# Changes to an antibody Fv against a DUF1573 protein

A cysteine in a Ser-Cys-Asn loop is the most distinctive residue of this site on a DUF1573 domain-containing protein from the Bacteroidota/Chlorobiota group. Beside the loop lie strands carrying aliphatic and polar side chains, with several lysines nearby. Nothing here was measured: all structures and effects on binding are predictions.

Target: MNKWIFSLIVGIFFQINAFSQDSTQVIRDTIFAPDAPRITFTSNTFHFGNLKMGNSVSHTFEFTNTGKKDLKILSVQTSCNCTTTLLEKKIIRPGEKGRITVIYTPKPNQKNEQKKVILVISNAINKEELLYMTGFVEP

Starting Fv: VH: EVQLVESGGGLVQPGGSLRLSCAASGFTSSRRIAHWVRQAPGKGLEWVAYIIAVIGQTDYADSVKGRFTISADTSKNTAYLQMNSLRAEDTAVYYCSRFSVSPETGELVQYWGQGTLVTVSS VL: DIQMTQSPSSLSASVGDRVTITCRASQASINYLAWYQQKPGKAPKLLIYADDDLASGVPSRFSGSGSGTDFTLTISSLQPEDFATYYCQSWNFPLTFGQGTKVEIK

Predicted starting complex, target first:
Amino acid sequence: MNKWIFSLIVGIFFQINAFSQDSTQVIRDTIFAPDAPRITFTSNTFHFGNLKMGNSVSHTFEFTNTGKKDLKILSVQTSCNCTTTLLEKKIIRPGEKGRITVIYTPKPNQKNEQKKVILVISNAINKEELLYMTGFVEP
Amino acid sequence: EVQLVESGGGLVQPGGSLRLSCAASGFTSSRRIAHWVRQAPGKGLEWVAYIIAVIGQTDYADSVKGRFTISADTSKNTAYLQMNSLRAEDTAVYYCSRFSVSPETGELVQYWGQGTLVTVSS
Amino acid sequence: DIQMTQSPSSLSASVGDRVTITCRASQASINYLAWYQQKPGKAPKLLIYADDDLASGVPSRFSGSGSGTDFTLTISSLQPEDFATYYCQSWNFPLTFGQGTKVEIK
């Protein structure tokens, strides 16, 4: 590696750290762990609109392993028993797609604006990803 | 070296309040979930609360809703459990825990503190 | 709420024995099951997560199996250091623990 190229890479890292911690971490991980698995969701948020109490809403979050080694989903954690998740498969090869289906059924005390969070933990370089189900629950 | 250290336990009268702390060191993720789990003397484990620190998302076991509040200070890498309106059945050792991923194995690791005793007694 | 029922509540076994502990969920909505070991006066230790995945640093004699409502922790050859209480836990909210299984070594 040319020492001029190495100096430029280090300089870029310091500038990026001044703007965003999450963005800086992604850039560092890409440069220093280029083969690591990466989980990339098509979207991390689903807006379910208006949901009448007594009904459920379902959404499937699709992701791709955009890294070069096998991606393993280690945990999918929800915010309450009002939210059920189904993981299609735990191991996703490079370039392969995976799916997490989330079903939200409001509890009687969950009226009006609701935001449900799902935490996806994996061996990817972006270890912890947050998914959101947002909307309004009609009484 | 990853460590979790609980503090703030003690003897308190029914109706009283305590604030537990869980100081973390050696963790690098800003999106950490912190959990509180308790164990009454001679009894099993009971989950109490969690927080996703970066967004402030929380939830609680039904037995403590309205009385307990979990919070976090990411600048101090510390989670808190504010316990109000304490009852005799809240007597327990309180543990905090957090998840991580081992860089060596790529497998899940869960870290726990040593526990702090809360005794609610007249 | 989901109830987690472990069986047996206690057992005695000899070093070298194969030990099996079961966990039954009251509902089939559990997505992931975890198993923990707890020794007296100590915090719990994660053994198994996601039904059958071995946590980092856990000996290979521990294994998990099952799905839906019925899950099993197996210790293939019991060692003296395996004397402990074992808990299952749902990792779908509420994060309910089973009541525990005490393993005593003869």
């Amino acid at each position: 590696m040319n020492k001029w190229i190495f100096s430029l890479i280090v300089g870029i890292f310091f500038q990026i750290n001044a703007f965003s911690q999450d963005s800086t971490q992604v850039i560092r991980d890409t440069i220093f762990a280029p083969d690591a698995p990466r989980i990339t969701f098509t979207s991390n948020t689903f807006h379910f609109g208006n949901l009448k109490m007594g009904n459920s809403v379902s959404h499937t979050f699709e992701f791709t392993n955009t890294g070069k080694k096998d991606l393993k989903i280690l945990s999918v954690q929800t915010s309450c028993n009002c939210t059920t998740t189904l993981l299609e498969k735990k191991i996703i090869r490079p370039g392969e797609k995976g799916r997490i289906t989330v079903i939200y059924t409001p509890k009687p005390n969950q009226k009006n604006e609701q935001k449900k969070v799902i935490l996806v933990i994996s061996n990817a370089i972006n270890k912890e990803e947050l998914l959101y189900m947002t909307g309004f629950v009609e009484p | 070296e990853v460590q979790l250290v609980e503090s703030g336990g003690g003897l308190v009268q029914p109706g009283g309040s305590l604030r537990l702390s869980c100081a973390a060191s050696g963790f690098t993720s800003s999106r950490r979930i912190a959990h509180w789990v308790r164990q009454a003397p001679g009894k099993g484990l009971e989950w109490v609360a969690y927080i996703i620190a970066v967004i402030g998302q929380t939830d609680y076991a039904d037995s403590v809703k309205g009385r307990f509040t979990i919070s976090a200070d990411t600048s101090k890498n510390t989670a808190y459990l504010q316990m109000n309106s304490l009852r005799a059945e809240d007597t327990a050792v309180y543990y905090c825990s957090r998840f991580s991923v081992s860089p060596e194995t790529g497998e899940l690791v869960q870290y726990w503190g040593q526990g702090t005793l809360v005794t609610v007694s007249s | 709420d989901i109830q987690m029922t472990q069986s047996p509540s206690s057992l005695s076994a000899s070093v070298g024995d194969r030990v099996t502990i079961t966990c039954r969920a009251s509902q089939a909505s559990i997505n992931y099951l975890a198993w923990y070991q707890q020794k007296p006066g100590k915090a719990p230790k994660l053994l198994i997560y996601a039904d059958d995945d071995l946590a980092s640093g856990v000996p290979s004699r521990f294994s998990g199996s099952g799905s839906g409502t019925d899950f099993t922790l197996t210790i293939s050859s019991l060692q003296p250091e395996d004397f402990a209480t074992y808990y299952c836990q749902s990792w779908n909210f509420p994060l309910t623990f089973g009541q525990g299984t005490k393993v005593e070594i003869k």

Heavy and light chain residues carry the prefixes H: and L:, and target residues have none. Numbering is sequential along each chain. Each mutant was compared with the parent, the best design at that point, and its changes were carried forward only if it improved on that parent.

## H:I33S + H:G106Q

The predicted effect of this mutant was to reduce binding. H:Ile33 in CDR-H1 had packed against Leu119, while H:Gly106 in CDR-H3 only grazed Leu74 and Asn123. The mutant could not be placed reliably on the target. Serine may have covered the leucine poorly, or glutamine may have crowded a spot that fitted glycine.

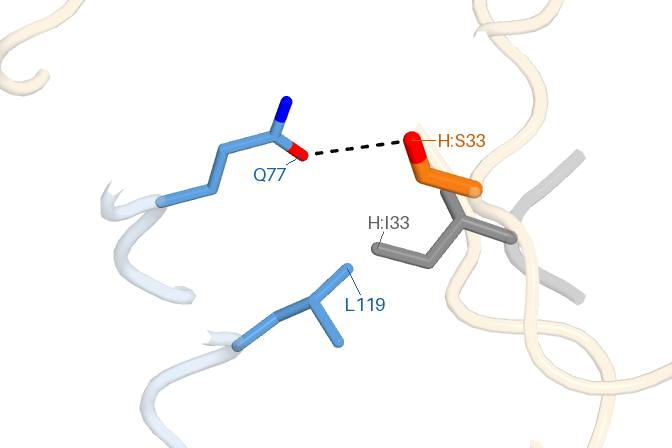
H:I33S near Gln77 and Leu119, with the old side chain gray, the new one orange and target residues blue. Only one of the repeated predictions is pictured each time, with dashes for its possible hydrogen bonds; the text follows the consensus of the predictions, so the two can differ.

## H:G56D + L:N31E + L:W91D

Bearing these changes, the Fv was predicted to bind less strongly. H:Gly56 and L:Asn31 had no lasting contacts, but L:Trp91 in CDR-L3 rested on Ser75. No dependable complex emerged. Trading a broad ring for a small carboxylate plausibly cost packing, although the other new acids may have contributed.

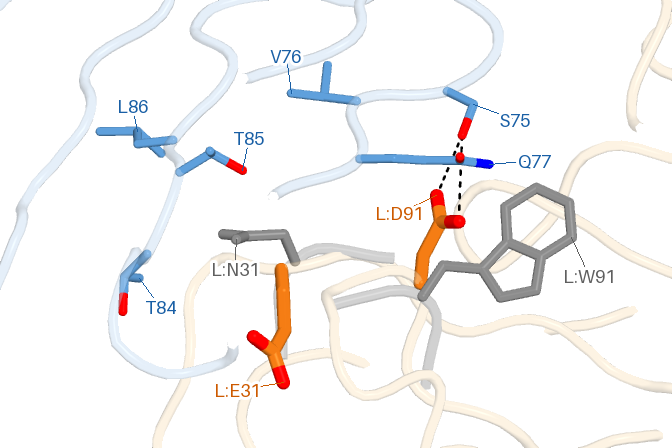
L:W91D and L:N31E beside Ser75, Val76, Gln77 and Thr84 to Leu86.

## H:S30Q + H:G106N + L:Y49F

This mutant was expected to leave the Fv far less able to bind. H:Ser30 had brushed Asp22, H:Gly106 lay at the edge of Leu74 and Asn123, and framework residue L:Tyr49 packed on Leu74. The new binding mode was uncertain. Phenylalanine keeps the tyrosine's ring, so suspicion fell partly on position 106, where a polar side chain again accompanied a loss.

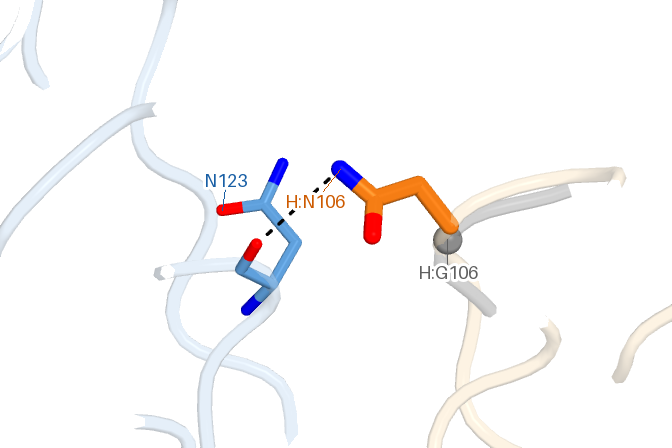
H:G106N next to Asn123.

## H:F99S + H:L108F + L:D52S

In the model, this mutant engaged the target much less strongly than the parent did. In CDR-H3, H:Phe99 had just reached Gln77 and H:Leu108 packed on Leu74, while L:Asp52 in CDR-L2 formed a salt bridge with Lys90. Serine cannot supply that charge pairing, and the other changes reshaped CDR-H3. With no reliable complex, their shares could not be separated.

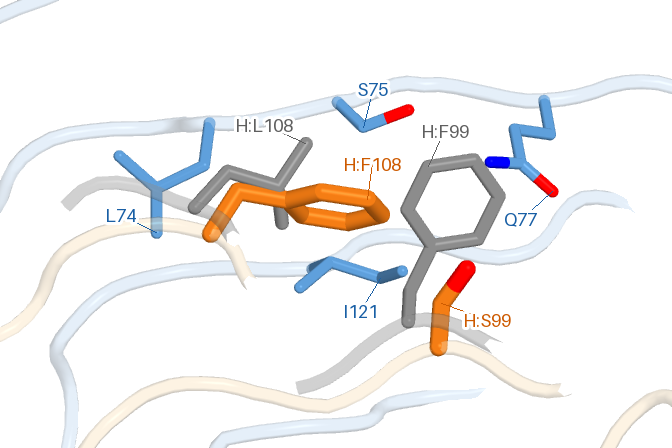
H:L108F and H:F99S near Leu74, Ser75, Gln77 and Ile121.

## H:R31S + H:F99T + H:E107W

What this mutant did to predicted binding was weaken it. H:Arg31 had paired with Asp22, packed on Glu128 and hydrogen-bonded to that residue's backbone. H:Glu107 had paired with Lys72. The mutant's position on the target was unresolved, but neutral replacements ruled out both salt bridges, and threonine removed the ring near Gln77.

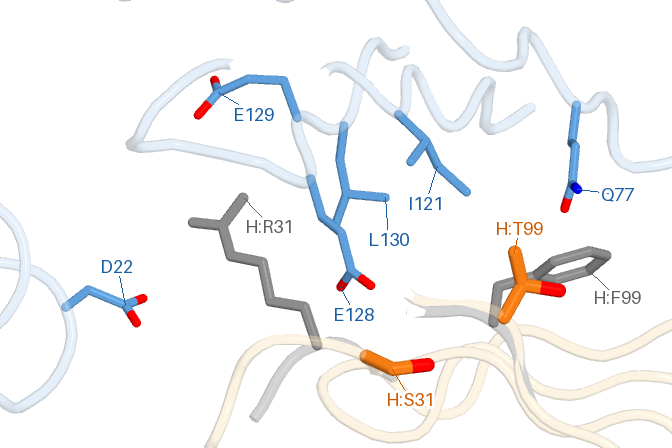
H:R31S and H:F99T, laid onto the parent's pose, near Asp22, Gln77, Ile121 and Glu128.

## H:A34I + L:F93M

With these changes, the Fv bound less strongly in the prediction. L:Phe93 in CDR-L3 had covered Thr78, Ser79 and Cys80. Methionine kept Ser79 and Cys80, lost Thr78, and reached Asn81, adding a backbone-to-backbone hydrogen bond there. A flat ring may suit this loop better than a flexible chain. Position 34 made no steady target contact as either residue, though isoleucine could have disturbed CDR-H1 from within.

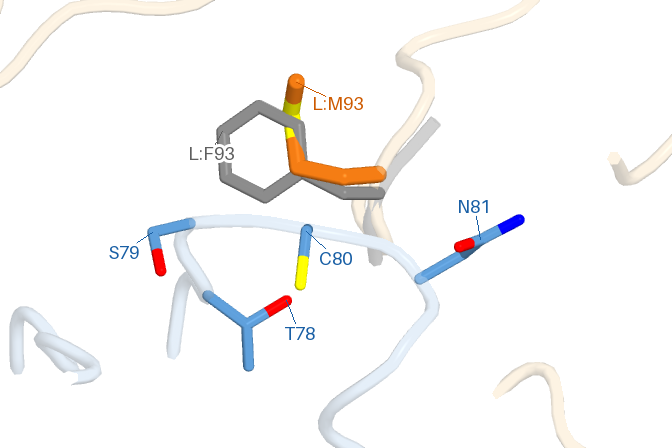
L:F93M against Thr78, Ser79, Cys80 and Asn81.

## L:Q27F + L:N92D + L:F93D

This combination was predicted to leave the Fv much less able to bind. L:Gln27 had stayed clear of the target, and L:Asn92 only skimmed Thr78, Thr83 and Thr84. The mutant found no convincing placement. Adjacent aspartates put charge against an uncharged loop and removed the L:Phe93 ring, a likely poor exchange.

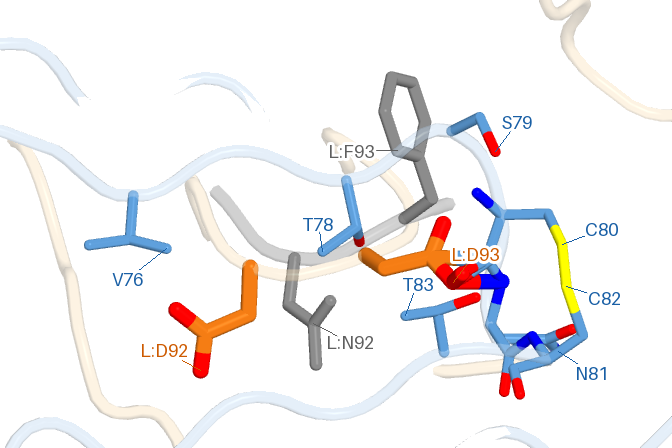
L:F93D and L:N92D beside Val76 and the stretch from Thr78 to Thr83.

## L:N31D + L:Y32F

The modelled mutant engaged the target far more weakly than the parent. In CDR-L1, L:Tyr32 had packed on Val76 and L:Asn31 had no persistent contact. The new complex was too uncertain to interpret, and the old contacts do not explain so large a loss from such conservative changes.

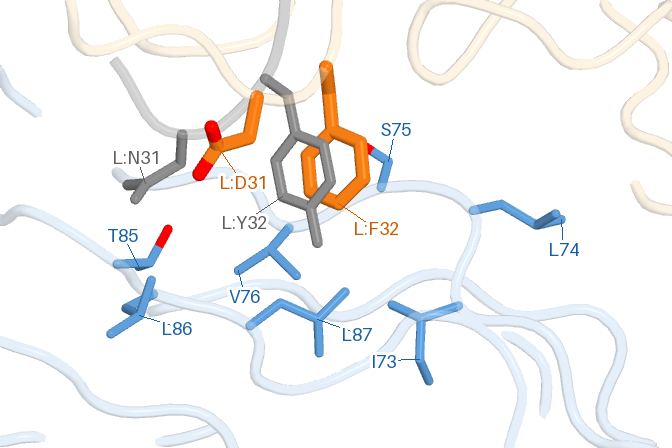
L:Y32F and L:N31D near Leu74, Ser75, Val76 and Thr85 to Leu87.

## H:I52Y + H:D59E + L:F93Y

The computed effect here was a large reduction in binding. In CDR-H2, H:Ile52 had packed on Val117 and H:Asp59 lightly touched Ser79 and Cys80, beside L:Phe93. Each replacement was larger than the original, so crowding around the cysteine loop is possible, but no trustworthy structure showed it.

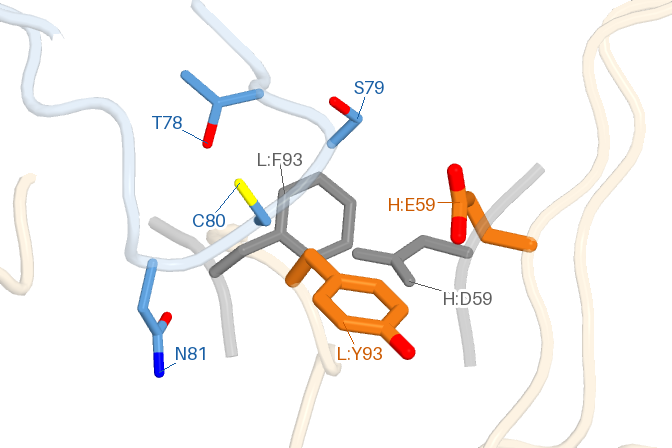
L:F93Y and H:D59E around Thr78, Ser79, Cys80 and Asn81.

## H:S30I + H:Y50T + H:I55R

Bearing these changes, the Fv was predicted to bind far more strongly, and it became the parent. Where H:Ser30 had merely brushed Asp22, isoleucine packed on Ile121, Lys127 and Glu128. The long stems of lysine and glutamate offer nonpolar surface that suits such a side chain. H:Ser29 now also packed on Lys127, and the backbones of H:Arg31 and H:Arg32 hydrogen-bonded to Glu128.

H:Thr50 kept the tyrosine's contact with Ser79 using much less bulk. H:Arg55 lost the isoleucine's packing on Val117 and Leu130 and made no steady contact. Better seating of CDR-H1 and more room at Ser79 are plausible explanations, though no change was tested alone.

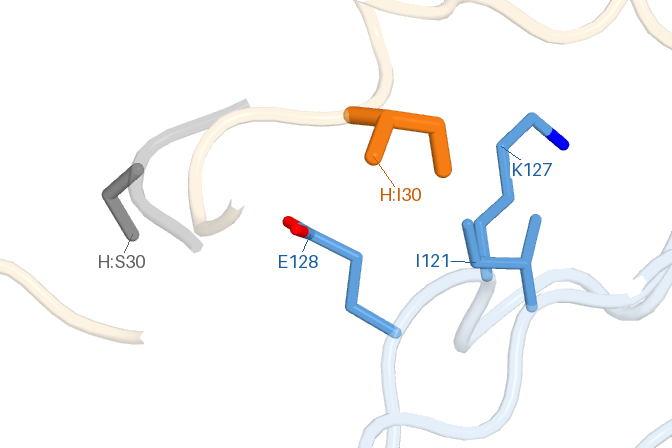
H:S30I against Ile121, Lys127 and Glu128, with the old binder laid onto the new pose.

## H:D59Y + H:L108F + L:F93I

This mutant was expected to be far less able to bind. In the new parent, H:Asp59 packed on Ser79 and Cys80 and hydrogen-bonded to the backbones of Ser79 and Asn81, while L:Phe93 spanned Thr78 to Asn81. The mutant had no well-defined placement. Altering both residues probably spoiled the fit around the loop, and H:L108F, facing Leu74, again featured in a large loss.

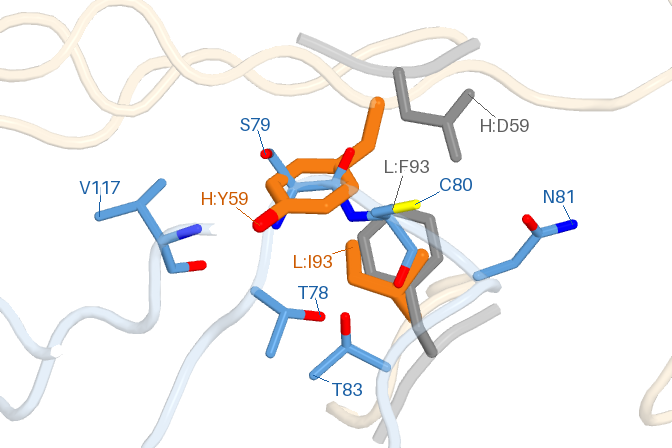
L:F93I and H:D59Y, laid onto the parent's pose, near Thr78 to Asn81, Thr83 and Val117.

## H:D59N + H:E107K + H:L108R

These changes were predicted to make the Fv engage the target much less strongly than the parent did. Lysine replaced the acid that had paired with Lys72, and arginine replaced the leucine on Leu74. Asparagine kept the shape of H:Asp59 at the cysteine loop but not its charge. No reliable complex was obtained, though repulsion from Lys72 is a reasonable inference.

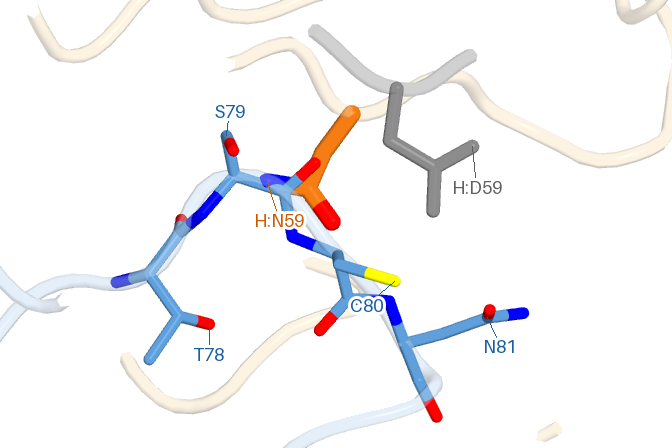
H:D59N, laid onto the parent's pose, beside Thr78, Ser79, Cys80 and Asn81.

## H:S29I + H:I52L + H:S102D

This mutant did essentially nothing to predicted binding, and the parent was retained. H:Ile29 gave up the serine's contact with Lys127 and only grazed Glu128. H:Leu52 kept Val117 and Leu119 but lost Thr78 and Ser79, and position 102 stayed out of contact. Elsewhere, H:Arg32 gained a salt bridge with Glu128, H:Val54 packed on Val117 and H:Gln57 hydrogen-bonded to the Val117 backbone, while L:Trp91 left Ser75. Gains and losses apparently cancelled.

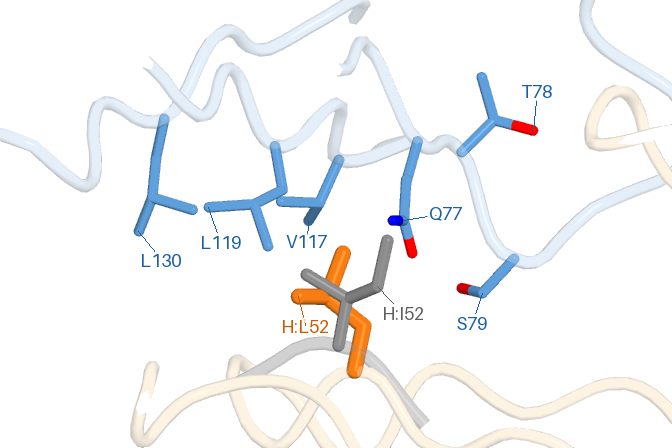
H:I52L among Gln77, Thr78, Ser79, Val117, Leu119 and Leu130.

## H:F99Y + H:S100G

With this pair, the Fv was predicted to bind more strongly, and both changes were carried forward. H:Phe99 had packed on Gln77. Tyrosine kept that contact, added a hydrogen bond to Gln77 and reached Ile121. A ring with a polar tip seems well matched to an amide beside an aliphatic side chain.

Position 100 made no steady contact before or after, but glycine may have helped the loop adjust. H:Arg55 also settled on Val117, and H:Gln57 hydrogen-bonded to the backbones of Thr78 and Val117.

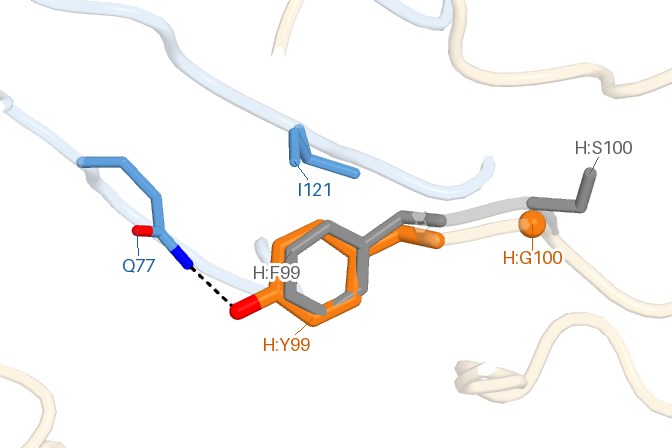
H:F99Y and H:S100G near Gln77 and Ile121.

## L:Y49E + L:D53S

The prediction left this mutant much less able to bind. L:Tyr49 had packed on Leu74, and L:Asp53 had bridged Lys72 and Lys90. The mutant's orientation could not be established. Glutamate is a poor partner for leucine, and it apparently could not stand in for the acid removed from between the lysines.

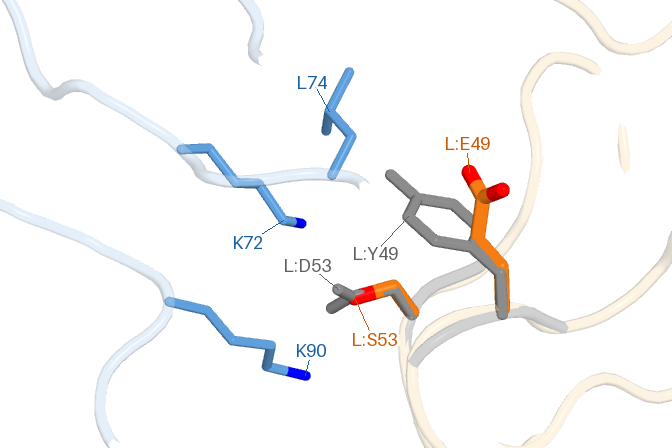
L:Y49E and L:D53S, laid onto the parent's pose, near Lys72, Leu74 and Lys90.

## H:T28I + H:T50Y

This mutant's modelled engagement was far weaker than the parent's. H:Thr50 had packed on Ser79, but the restored tyrosine only skimmed Thr78 and Ser79, and the Fv shifted on the target. H:Ile52 lost both of those residues, and H:Arg55 lost Val117. Position 28 had no steady contact either way. This suggests that the smaller residue at 50 let CDR-H2 sit closer, although an indirect effect of H:T28I was not excluded.

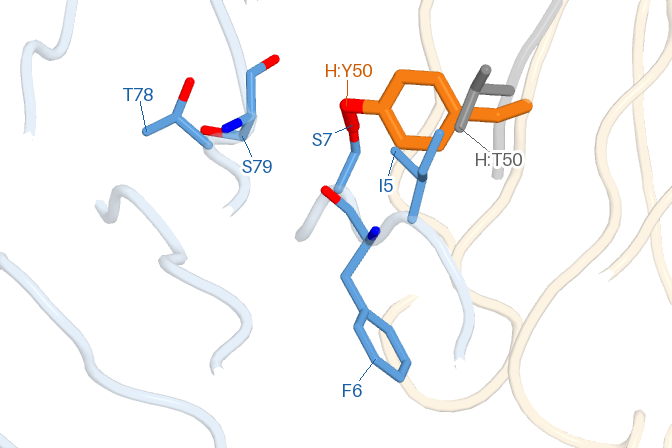
H:T50Y with Thr78, Ser79 and Ile5 to Ser7, the old binder laid onto the new pose.

## The resulting Fv and what the target wants

The best design carried H:S30I + H:Y50T + H:I55R + H:F99Y + H:S100G. Its interface was modelled with confidence, and its predicted binding was far better than that of the starting Fv.

Final Fv: VH: EVQLVESGGGLVQPGGSLRLSCAASGFTSIRRIAHWVRQAPGKGLEWVATIIAVRGQTDYADSVKGRFTISADTSKNTAYLQMNSLRAEDTAVYYCSRYGVSPETGELVQYWGQGTLVTVSS VL: DIQMTQSPSSLSASVGDRVTITCRASQASINYLAWYQQKPGKAPKLLIYADDDLASGVPSRFSGSGSGTDFTLTISSLQPEDFATYYCQSWNFPLTFGQGTKVEIK

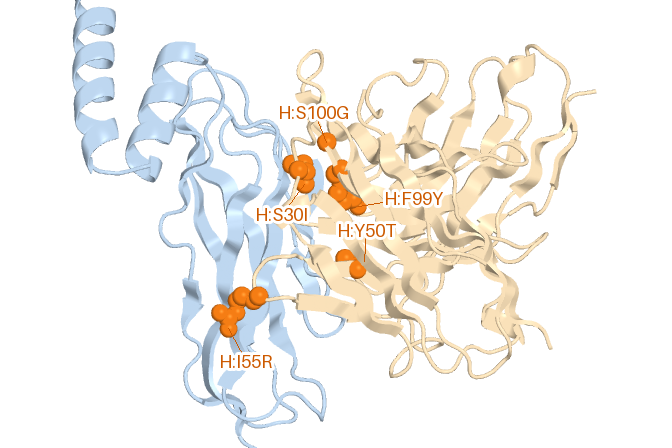
The final complex, with the target pale blue, the binder pale orange and side chains that differ from the start as orange spheres.

On the strands, the predictions favor aliphatic side chains at H:30, against Ile121, Lys127 and Glu128, and at H:33, against Leu119. The CDR-H1 backbone should reach Glu128, and tyrosine at H:99 serves both Gln77 and Ile121. Around the cysteine loop, they favor compact H:Thr50, aliphatic H:Ile52, hydrogen bonding from H:Gln57 and H:Asp59, and the ring of L:Phe93.

The stretch from Leu74 to Val76 appears to want nonpolar cover from H:Leu108, L:Tyr49, L:Trp91 and L:Tyr32. Lys72 and Lys90 call for acids at H:107, L:52 and L:53. H:Arg55 packed on Val117 but sat near the like charge of Lys115, so its inclusion does not show that arginine is preferred there.

The predictions argue against removing those acids, putting charge on the nonpolar contacts, adding bulk at H:50, H:59 or H:106, and replacing L:Phe93. Every mutant combined changes, so these preferences are inferences and no single position was isolated.